# Mutations in a minibinder directed at a bacterial Knr4/Smi1-like protein

The target was a bacterial Knr4/Smi1-like domain-containing protein.

Target sequence: MNRYELETLYTLNDPATSQAIKMLPLKWHSSYSSYIQFLELSNGLFGDEITLLEAEDIQQRNIDYEVQEYLPNFLMIGDNGGGIAILMDNKEQNIFAVGMGVMSEDSLEKISSSLEEFLLVKKGMFNY

Starting minibinder sequence: NEEEENRKILKEIKELLKQLGPEQLTPDFIEAVIILLQNPKHLKRAKAVVRFYVEYQKKKEAAQ

In silico complex, binder last:
């Protein structure tokens, strides 16, 4: 996955700065490495179907939505602009969706096996 | 007190929702808000969801 592939589908930002990435929890570099690698290409993105969070926003956004209180092994990395959260698991970095009003493991739906597949093959589209 | 804080949050949610037009009040968004509002424990989360949705819609309009 590279920046040129993403530019054909999404509105990108400049890559996240090294400082912004350094401010993220050290454990995320192993647990959520594909999101970190994405930030090196673009600091978040905006698409017709989804938005991915900027490095500067993601920690507070997960706190505001209480994500880890209900889904401790997941990171919310974006949303569909309509009340559905997009999450990455900390084990295999699969991509999931869940209603923000529910935020529970029982309601999680796996929507992609990787961030690359989700963004480039599925183009941010999913059923929920 | 808790009731007073809840009423304040609900008023803030109302004012945020007034910023949305009919095309932006989709069934999926409305459902998410209703589910959150039906549980007083989730009022702060409801406000966050509505606030960021309004921000999303403003960004979407500016990109057009």
């Amino acid at each position: 996955m590279n920046r040129y592939e993403l530019e054909t589908l999404y509105t990108l930002n400049d890559p996240a700065t090294s400082q912004a990435i350094k401010m993220l929890p050290l454990k995320w570099h192993s647990s959520y490495s594909s999101y970190i690698q994405f930030l090196e290409l673009s600091n978040g993105l905006f698409g017709d179907e989804i938005t991915l969070l900027e490095a500067e926003d993601i920690q507070q956004r997960n706190i505001d939505y209480e994500v880890q209180e209900y889904l401790p092994n997941f990171l919310m990395i974006g949303d569909n602009g309509g009340g559905i959260a997009i999450l990455m698991d900390n084990k295999e970095q699969n991509i999931f969706a869940v209603g923000m009003g529910v935020m529970s493991e029982d309601s999680l739906e796996k929507i992609s096996s990787s961030l690359e597949e989700f963004l480039l093959v599925k183009k941010g589209m999913f059923n929920y | 007190n808790e009731e007073e804080e809840n009423r304040k949050i609900l008023k803030e949610i109302k004012e945020l929702l007034k910023q949305l037009g009919p095309e932006q009040l989709t069934p999926d968004f409305i459902e998410a808000v209703i589910i959150l509002l039906q549980n007083p424990k989730h009022l702060k989360r409801a406000k966050a969801v509505v606030r960021f949705y309004v921000e999303y819609q403003k960004k979407k309009e500016a990109a057009q």

All structures and binding outcomes described here were computed, and none rests on an experimental measurement.

## Round 1. Phe52→Tyr

The predicted outcome of Phe52→Tyr was a large gain in binding over the starting design. In binder helix 3, Phe52 had rested against target Arg61 and Tyr65. Tyrosine kept these contacts and hydrogen-bonded to target Asp64, which probably outweighed the loss of the salt bridge between binder Arg45 and target Glu66. This variant became the reference, the design on which further mutations were made and judged.

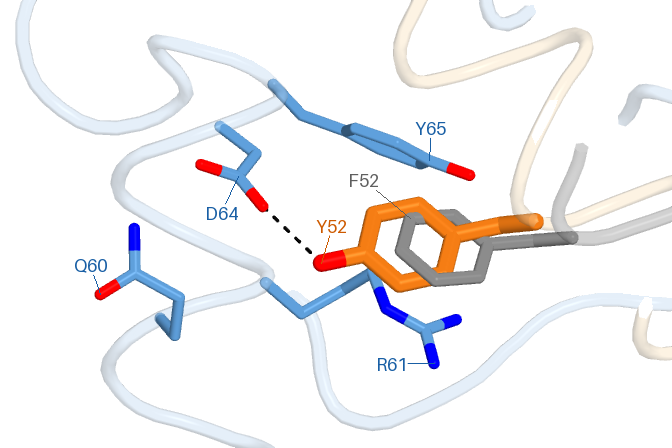
Phe52→Tyr, with the old side chain gray, the new one orange, and target Gln60, Arg61, Asp64 and Tyr65 blue. Here and below, any dashes link polar atoms that lie close in one sampled model; the text follows the consensus of the predictions, so the two can differ.

## Round 2. Tyr53→His + Lys59→Arg

There was reason to expect that Tyr53→His + Lys59→Arg strengthened binding. In helix 3, Tyr53 had lain against target Gly81 and Gly82, which the smaller histidine only grazed, while arginine preserved the lysine's contact with target Phe46. The contacts did not explain the gain, and neither mutation could be credited alone. Both were carried forward.

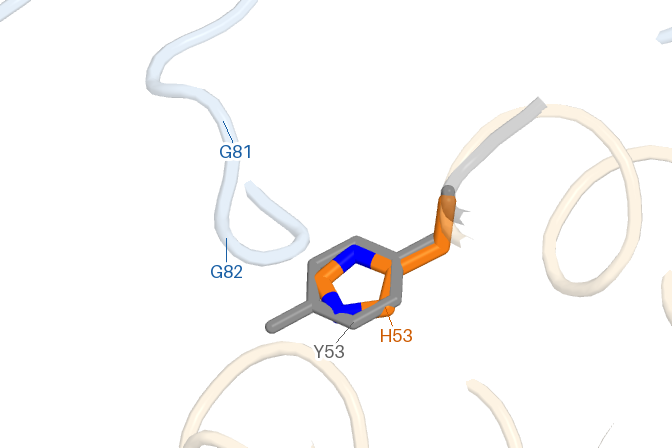
Tyr53→His beside target Gly81 and Gly82.

## Round 3. Arg45→Val + Ala48→Val

By the model's reckoning, the Arg45→Val + Ala48→Val variant was a weaker binder than the reference. In helix 3, Val45 retained contact with target Tyr65 and added Glu66, while Val48, like alanine, met target Asp64 and Tyr65. Binder Ile35 also reached target Val102, and binder His53 hydrogen-bonded to the target's Gly81 backbone. These additions left the loss unexplained, and the pair was discarded.

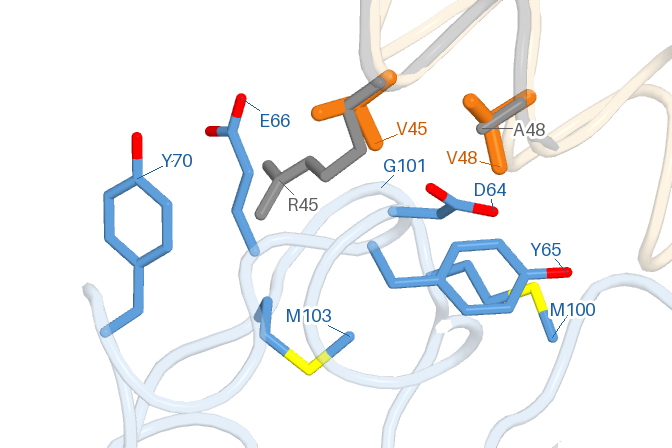
Arg45→Val + Ala48→Val near target Asp64, Tyr65, Glu66 and Tyr70.

## Round 4. Ala48→Val

Given Ala48→Val alone, predicted binding dropped. The residue still lay against target Asp64 and Tyr65, and binder Arg45 gained contact with target Tyr70. Branched valine may have fitted this close approach, or the helix itself, less well than alanine, which could also account for the preceding result. Ala48 was retained.

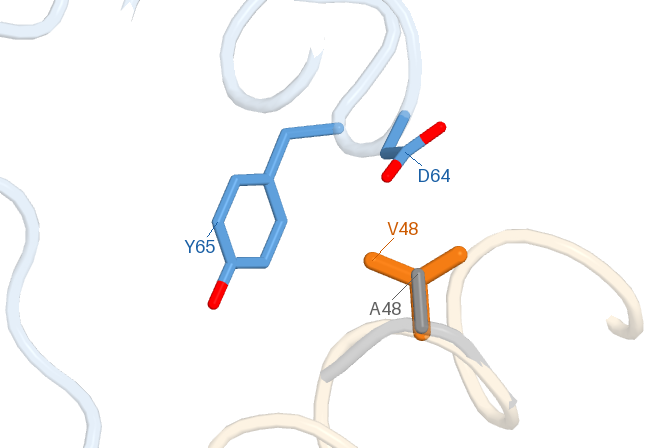
Ala48→Val beside target Asp64 and Tyr65.

## Round 5. Thr26→Pro

The computed result of Thr26→Pro was a gain in binding. Threonine in this binder loop had scarcely reached target Gly82, whereas proline settled against it. Glycine leaves its backbone accessible, and the compact proline ring plausibly covered that surface while stiffening the loop. The mutation joined the reference.

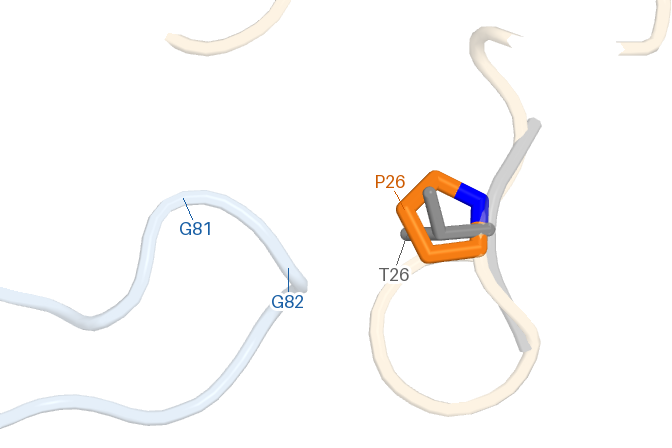
Thr26→Pro beside target Gly81 and Gly82.

## Round 6. Pro26→Tyr + Arg59→Lys

Pro26→Tyr + Arg59→Lys was expected to weaken binding. Tyrosine extended the loop's contact from target Gly82 to Gly81, but Lys59 did not sustain the arginine's contact with target Phe46. Either that loss or the removal of proline's rigidity could have been responsible. Neither mutation was kept.

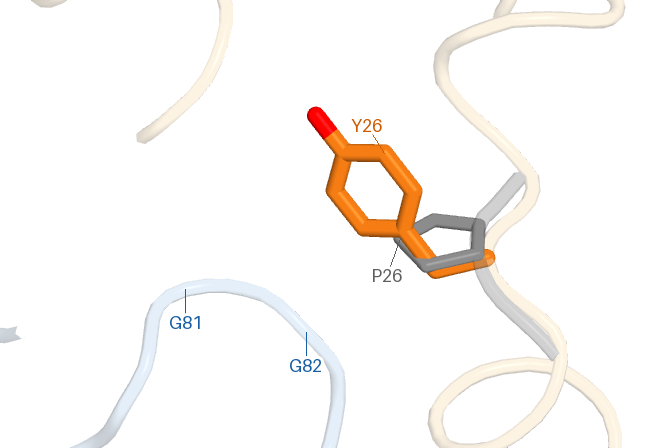
Pro26→Tyr beside target Gly81 and Gly82.

## Round 7. Tyr52→Asp

In the model, the Tyr52→Asp variant bound about as well as the reference. Aspartate gave up the hydrogen bond to target Asp64 but formed a salt bridge with target Arg61 and a hydrogen bond to target Tyr65. Charge pairing apparently compensated for the missing ring, although binder Arg51 now sat near the like-charged target Arg61. Tyr52 stayed.

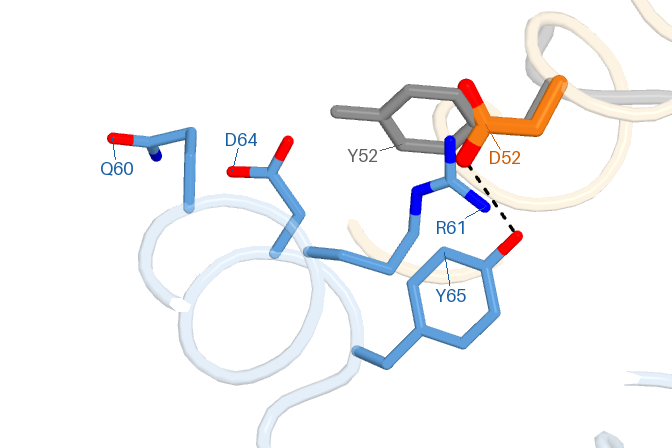
Tyr52→Asp among target Gln60, Arg61, Asp64 and Tyr65.

## Round 8. Val49→Thr + Tyr56→Met

With Val49→Thr + Tyr56→Met, modelled binding fell sharply. In helix 3, Val49 had nestled against target Tyr65 and Met100, which the more polar threonine only brushed. Met56 kept the tyrosine's contact with target Phe46 but lost Gly81. Binder Pro26 and Phe29 also lost their interactions with target Gly82, and binder Asp28 changed partners. Poorer nonpolar packing at either mutated site was a plausible cause, and both mutations were dropped.

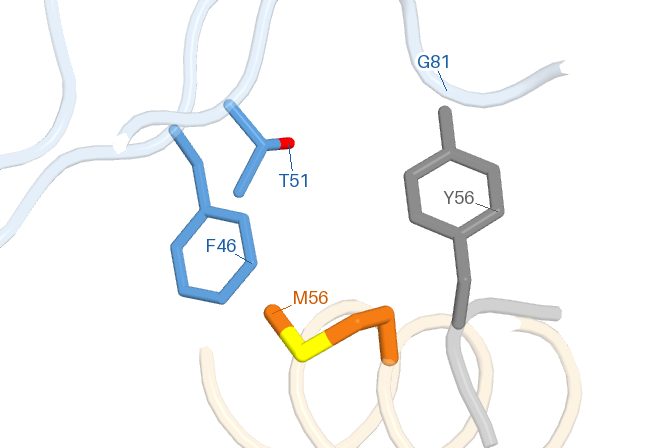
Tyr56→Met near target Phe46, Thr51 and Gly81.

## Round 9. Tyr52→Gln

The predicted outcome of Tyr52→Gln was a loss of binding. Glutamine touched target Arg61 and hydrogen-bonded to target Tyr65, but no longer engaged Asp64. The neutral amide offered neither tyrosine's aromatic surface nor aspartate's charge, which may explain the loss. It was not adopted.

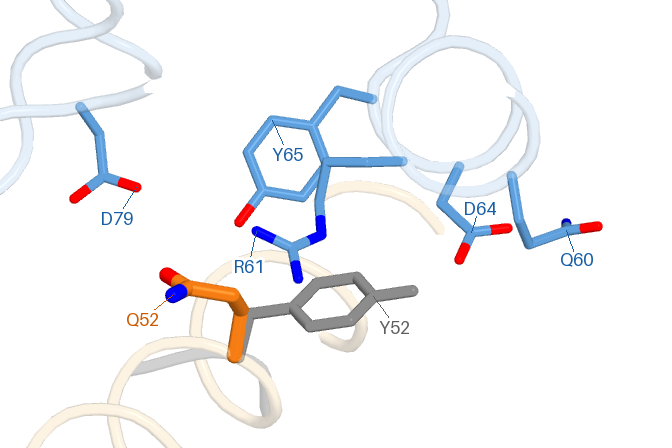
Tyr52→Gln among target Arg61, Asp64, Tyr65 and Asp79.

## Round 10. His53→Thr

There was reason to expect weaker binding from His53→Thr. Both residues merely skimmed target Gly81, and binder Phe29 gained packing against target Gly82, so the contacts gave no clear explanation. Threonine's modest helix propensity may have contributed. His53 was retained.

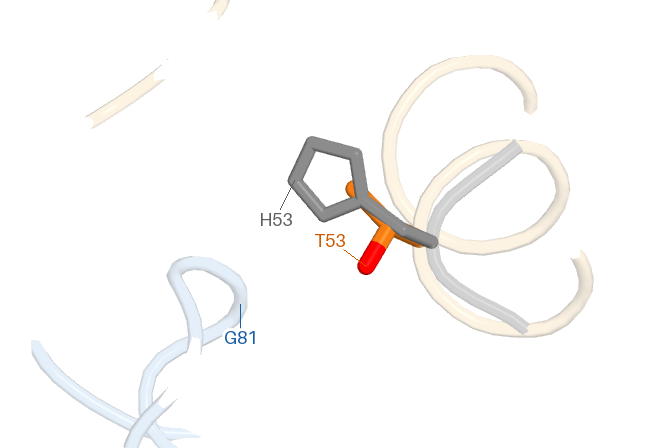
His53→Thr beside target Gly81.

## Round 11. Phe29→Thr + Gln57→Thr

By the model's reckoning, the Phe29→Thr + Gln57→Thr variant bound less well than the reference. In helix 2, the main-chain hydrogen bond between Phe29 and target Gly82 gave way to a bond from Thr29 to the target's Gly83 backbone. In helix 3, position 57 lost its faint contact with target Gly81. Binder Asp28 gained bonds to target Asn80 and Gly83, while binder Pro26 left target Gly82, suggesting a less favorable seating on this loop. The pair was set aside.

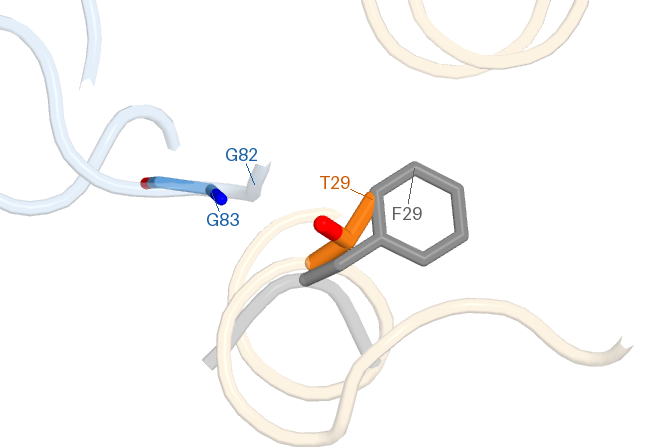
Phe29→Thr beside target Gly82 and Gly83.

## Round 12. Tyr52→Gln + Tyr56→Trp

Given Tyr52→Gln + Tyr56→Trp, computed binding dropped steeply. Gln52 hydrogen-bonded to target Arg61 instead of Asp64. Trp56 kept the contacts with target Phe46 and Gly81 and added a hydrogen bond to Thr51, while binder Arg45 regained its salt bridge with target Glu66. The loss exceeded that from Tyr52→Gln alone, suggesting that the bulkier indole carried a cost in this background. Neither mutation was kept.

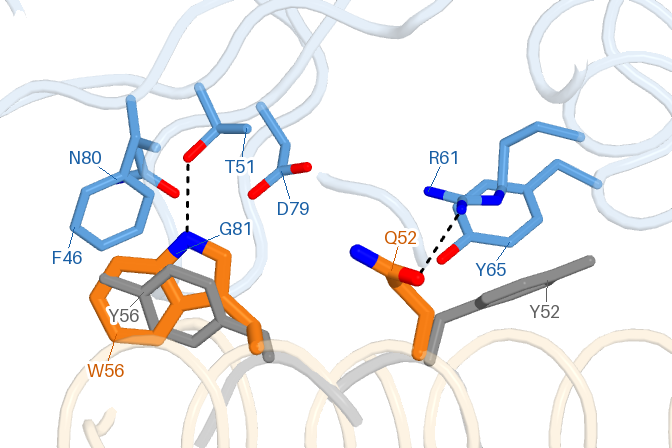
Tyr52→Gln + Tyr56→Trp near target Phe46, Thr51, Arg61, Tyr65 and Gly81.

## Round 13. Phe29→Gln + Arg51→Met

The modelled outcome of Phe29→Gln + Arg51→Met was a large loss of binding. Gln29 still hydrogen-bonded to the target's Gly82 backbone, but Met51 in helix 3 reduced a salt bridge with target Asp64 to simple contact. The binder shifted, and its Pro26, Asp28 and Ala32 parted from target Gly82, Ile84 and Met100, respectively. The missing charge pair may have contributed, although neither mutation was isolated. The reference was unchanged.

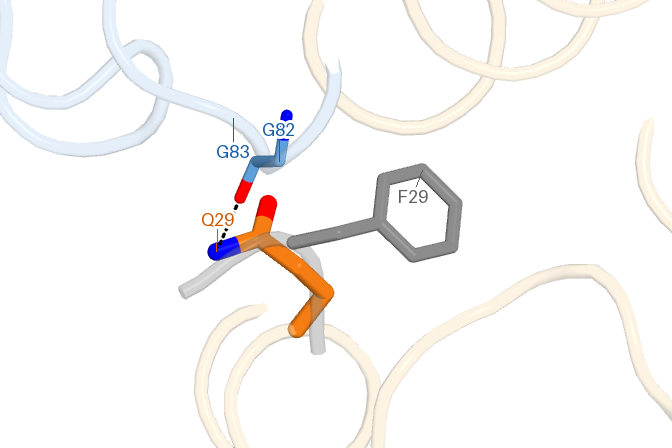
Phe29→Gln beside target Gly82 and Gly83.

## Round 14. Leu36→His

Leu36→His was expected to make binding much weaker. In helix 2, histidine kept leucine's contact with target Gly101 and hydrogen-bonded to the target's Met100 backbone. However, binder His42 lost its hydrogen bond to target Tyr70, and binder Arg45 moved from target Tyr65 to Tyr70. The polar ring seemingly disturbed the neighboring packing, and Leu36 remained.

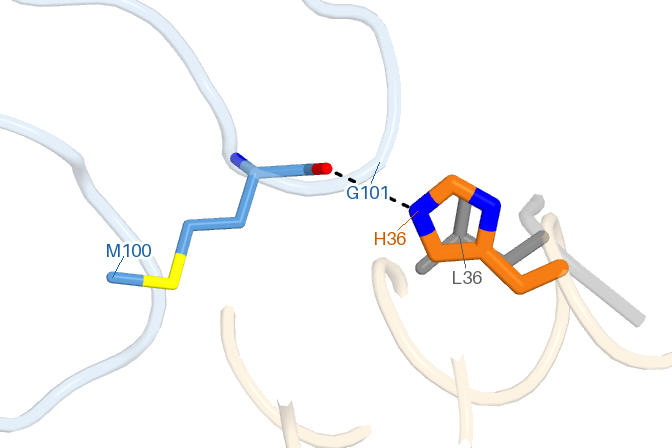
Leu36→His beside target Met100 and Gly101.

## Round 15. Asp28→Leu

According to the model, the Asp28→Leu variant was about as good a binder as the reference. Either side chain at this helix 2 position leaned on target Ile84, and making the contact hydrophobic brought no evident benefit. Asp28 was kept.

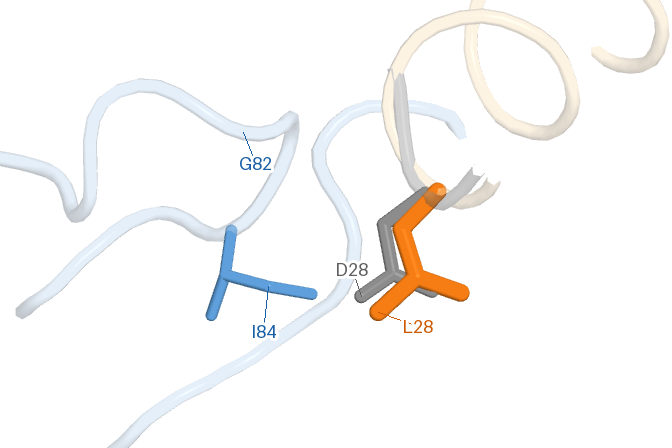
Asp28→Leu near target Gly82 and Ile84.

## Round 16. Tyr52→Lys

With Tyr52→Lys, predicted binding fell far below that of the reference. Lysine lost the hydrogen bond to target Asp64 and made only glancing contacts with target Arg61, Tyr65 and nearby residues. Binder Arg51 lost its salt bridge, and binder Pro26 and Ala32 lost their packing. A positive charge near target Arg61 probably compounded the removal of the ring. The mutation was discarded.

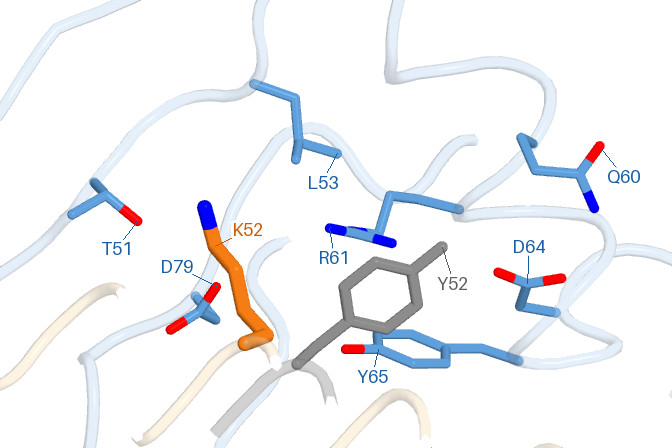
Tyr52→Lys among target Thr51, Leu53, Arg61, Asp64, Tyr65 and Asp79.

## Round 17. Arg45→Trp

The computed outcome of Arg45→Trp was no real change in binding. Arginine had rested on target Tyr65, whereas tryptophan also covered target Glu66, Tyr70, Gly101 and Met103 and hydrogen-bonded to the backbones of Tyr65 and Met100. The contacts did not reveal why this broader footprint brought no gain. Arg45 stayed.

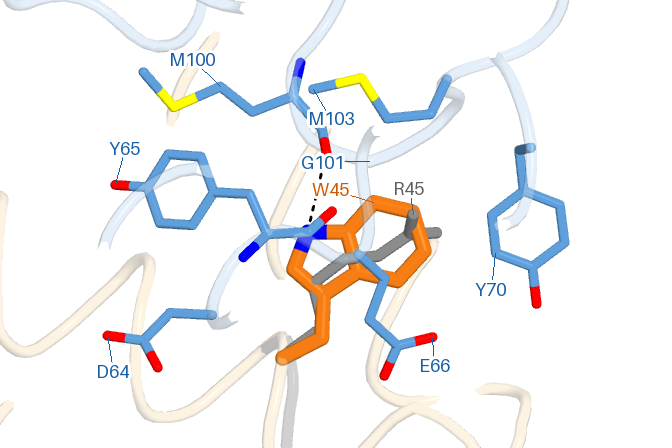
Arg45→Trp among target Tyr65, Glu66, Tyr70, Met100, Gly101 and Met103.

## Round 18. Tyr52→Ser

There was reason to expect that Tyr52→Ser weakened binding. Serine hydrogen-bonded to target Arg61 and Tyr65 but lacked the ring's packing, and target Asp64 lost both its hydrogen bond to position 52 and its salt bridge with binder Arg51. A small neutral side chain apparently could not replace these interactions, and it was not adopted.

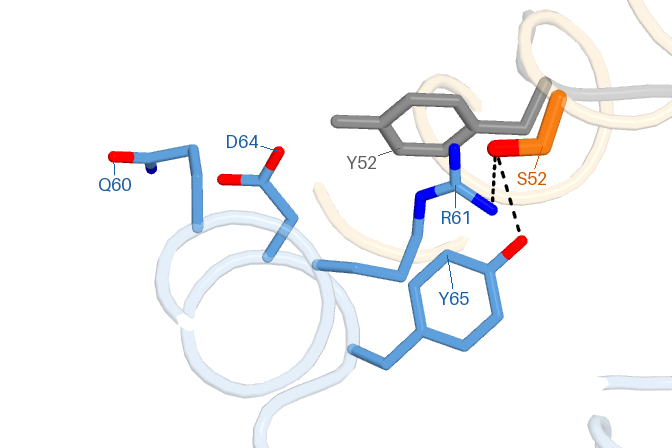
Tyr52→Ser among target Gln60, Arg61, Asp64 and Tyr65.

## Final design and target preferences

The best design was the reference established in round 5, carrying Thr26→Pro + Phe52→Tyr + Tyr53→His + Lys59→Arg. It was predicted to bind far better than the starting design, with a confidently modelled interface.

Final sequence: NEEEENRKILKEIKELLKQLGPEQLPPDFIEAVIILLQNPKHLKRAKAVVRYHVEYQKRKEAAQ

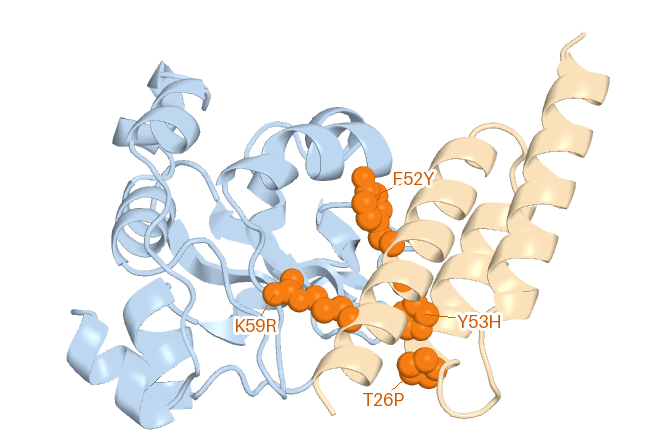
The final complex, with the target pale blue, the binder pale orange, and side chains differing from the start as orange spheres.

Against the target helix bearing Arg61, Asp64 and Tyr65, the predictions favored tyrosine at binder position 52, combining aromatic packing with a hydrogen bond. Aspartate was comparable, whereas phenylalanine, glutamine, serine and lysine fared worse. Nearby, they favored a small residue at binder position 48. Nonpolar Val49, positively charged Arg51 and the Tyr56 ring against target Phe46 also appeared worth preserving, though that evidence came from paired mutations.

Against the target's glycine-containing loops, the predictions favored binder Pro26 on target Gly82 and aliphatic binder Leu36 on target Gly101. Binder His53 and Arg59 were favored as a pair, and both variants that replaced Phe29, each alongside another mutation, did worse. Binder positions 28 and 45 tolerated leucine and tryptophan, respectively, without benefit. The changes to avoid were lysine at 52, histidine at 36, and β-branched residues at 48 or 53. Added contacts or hydrogen bonds alone did not reliably improve predicted binding.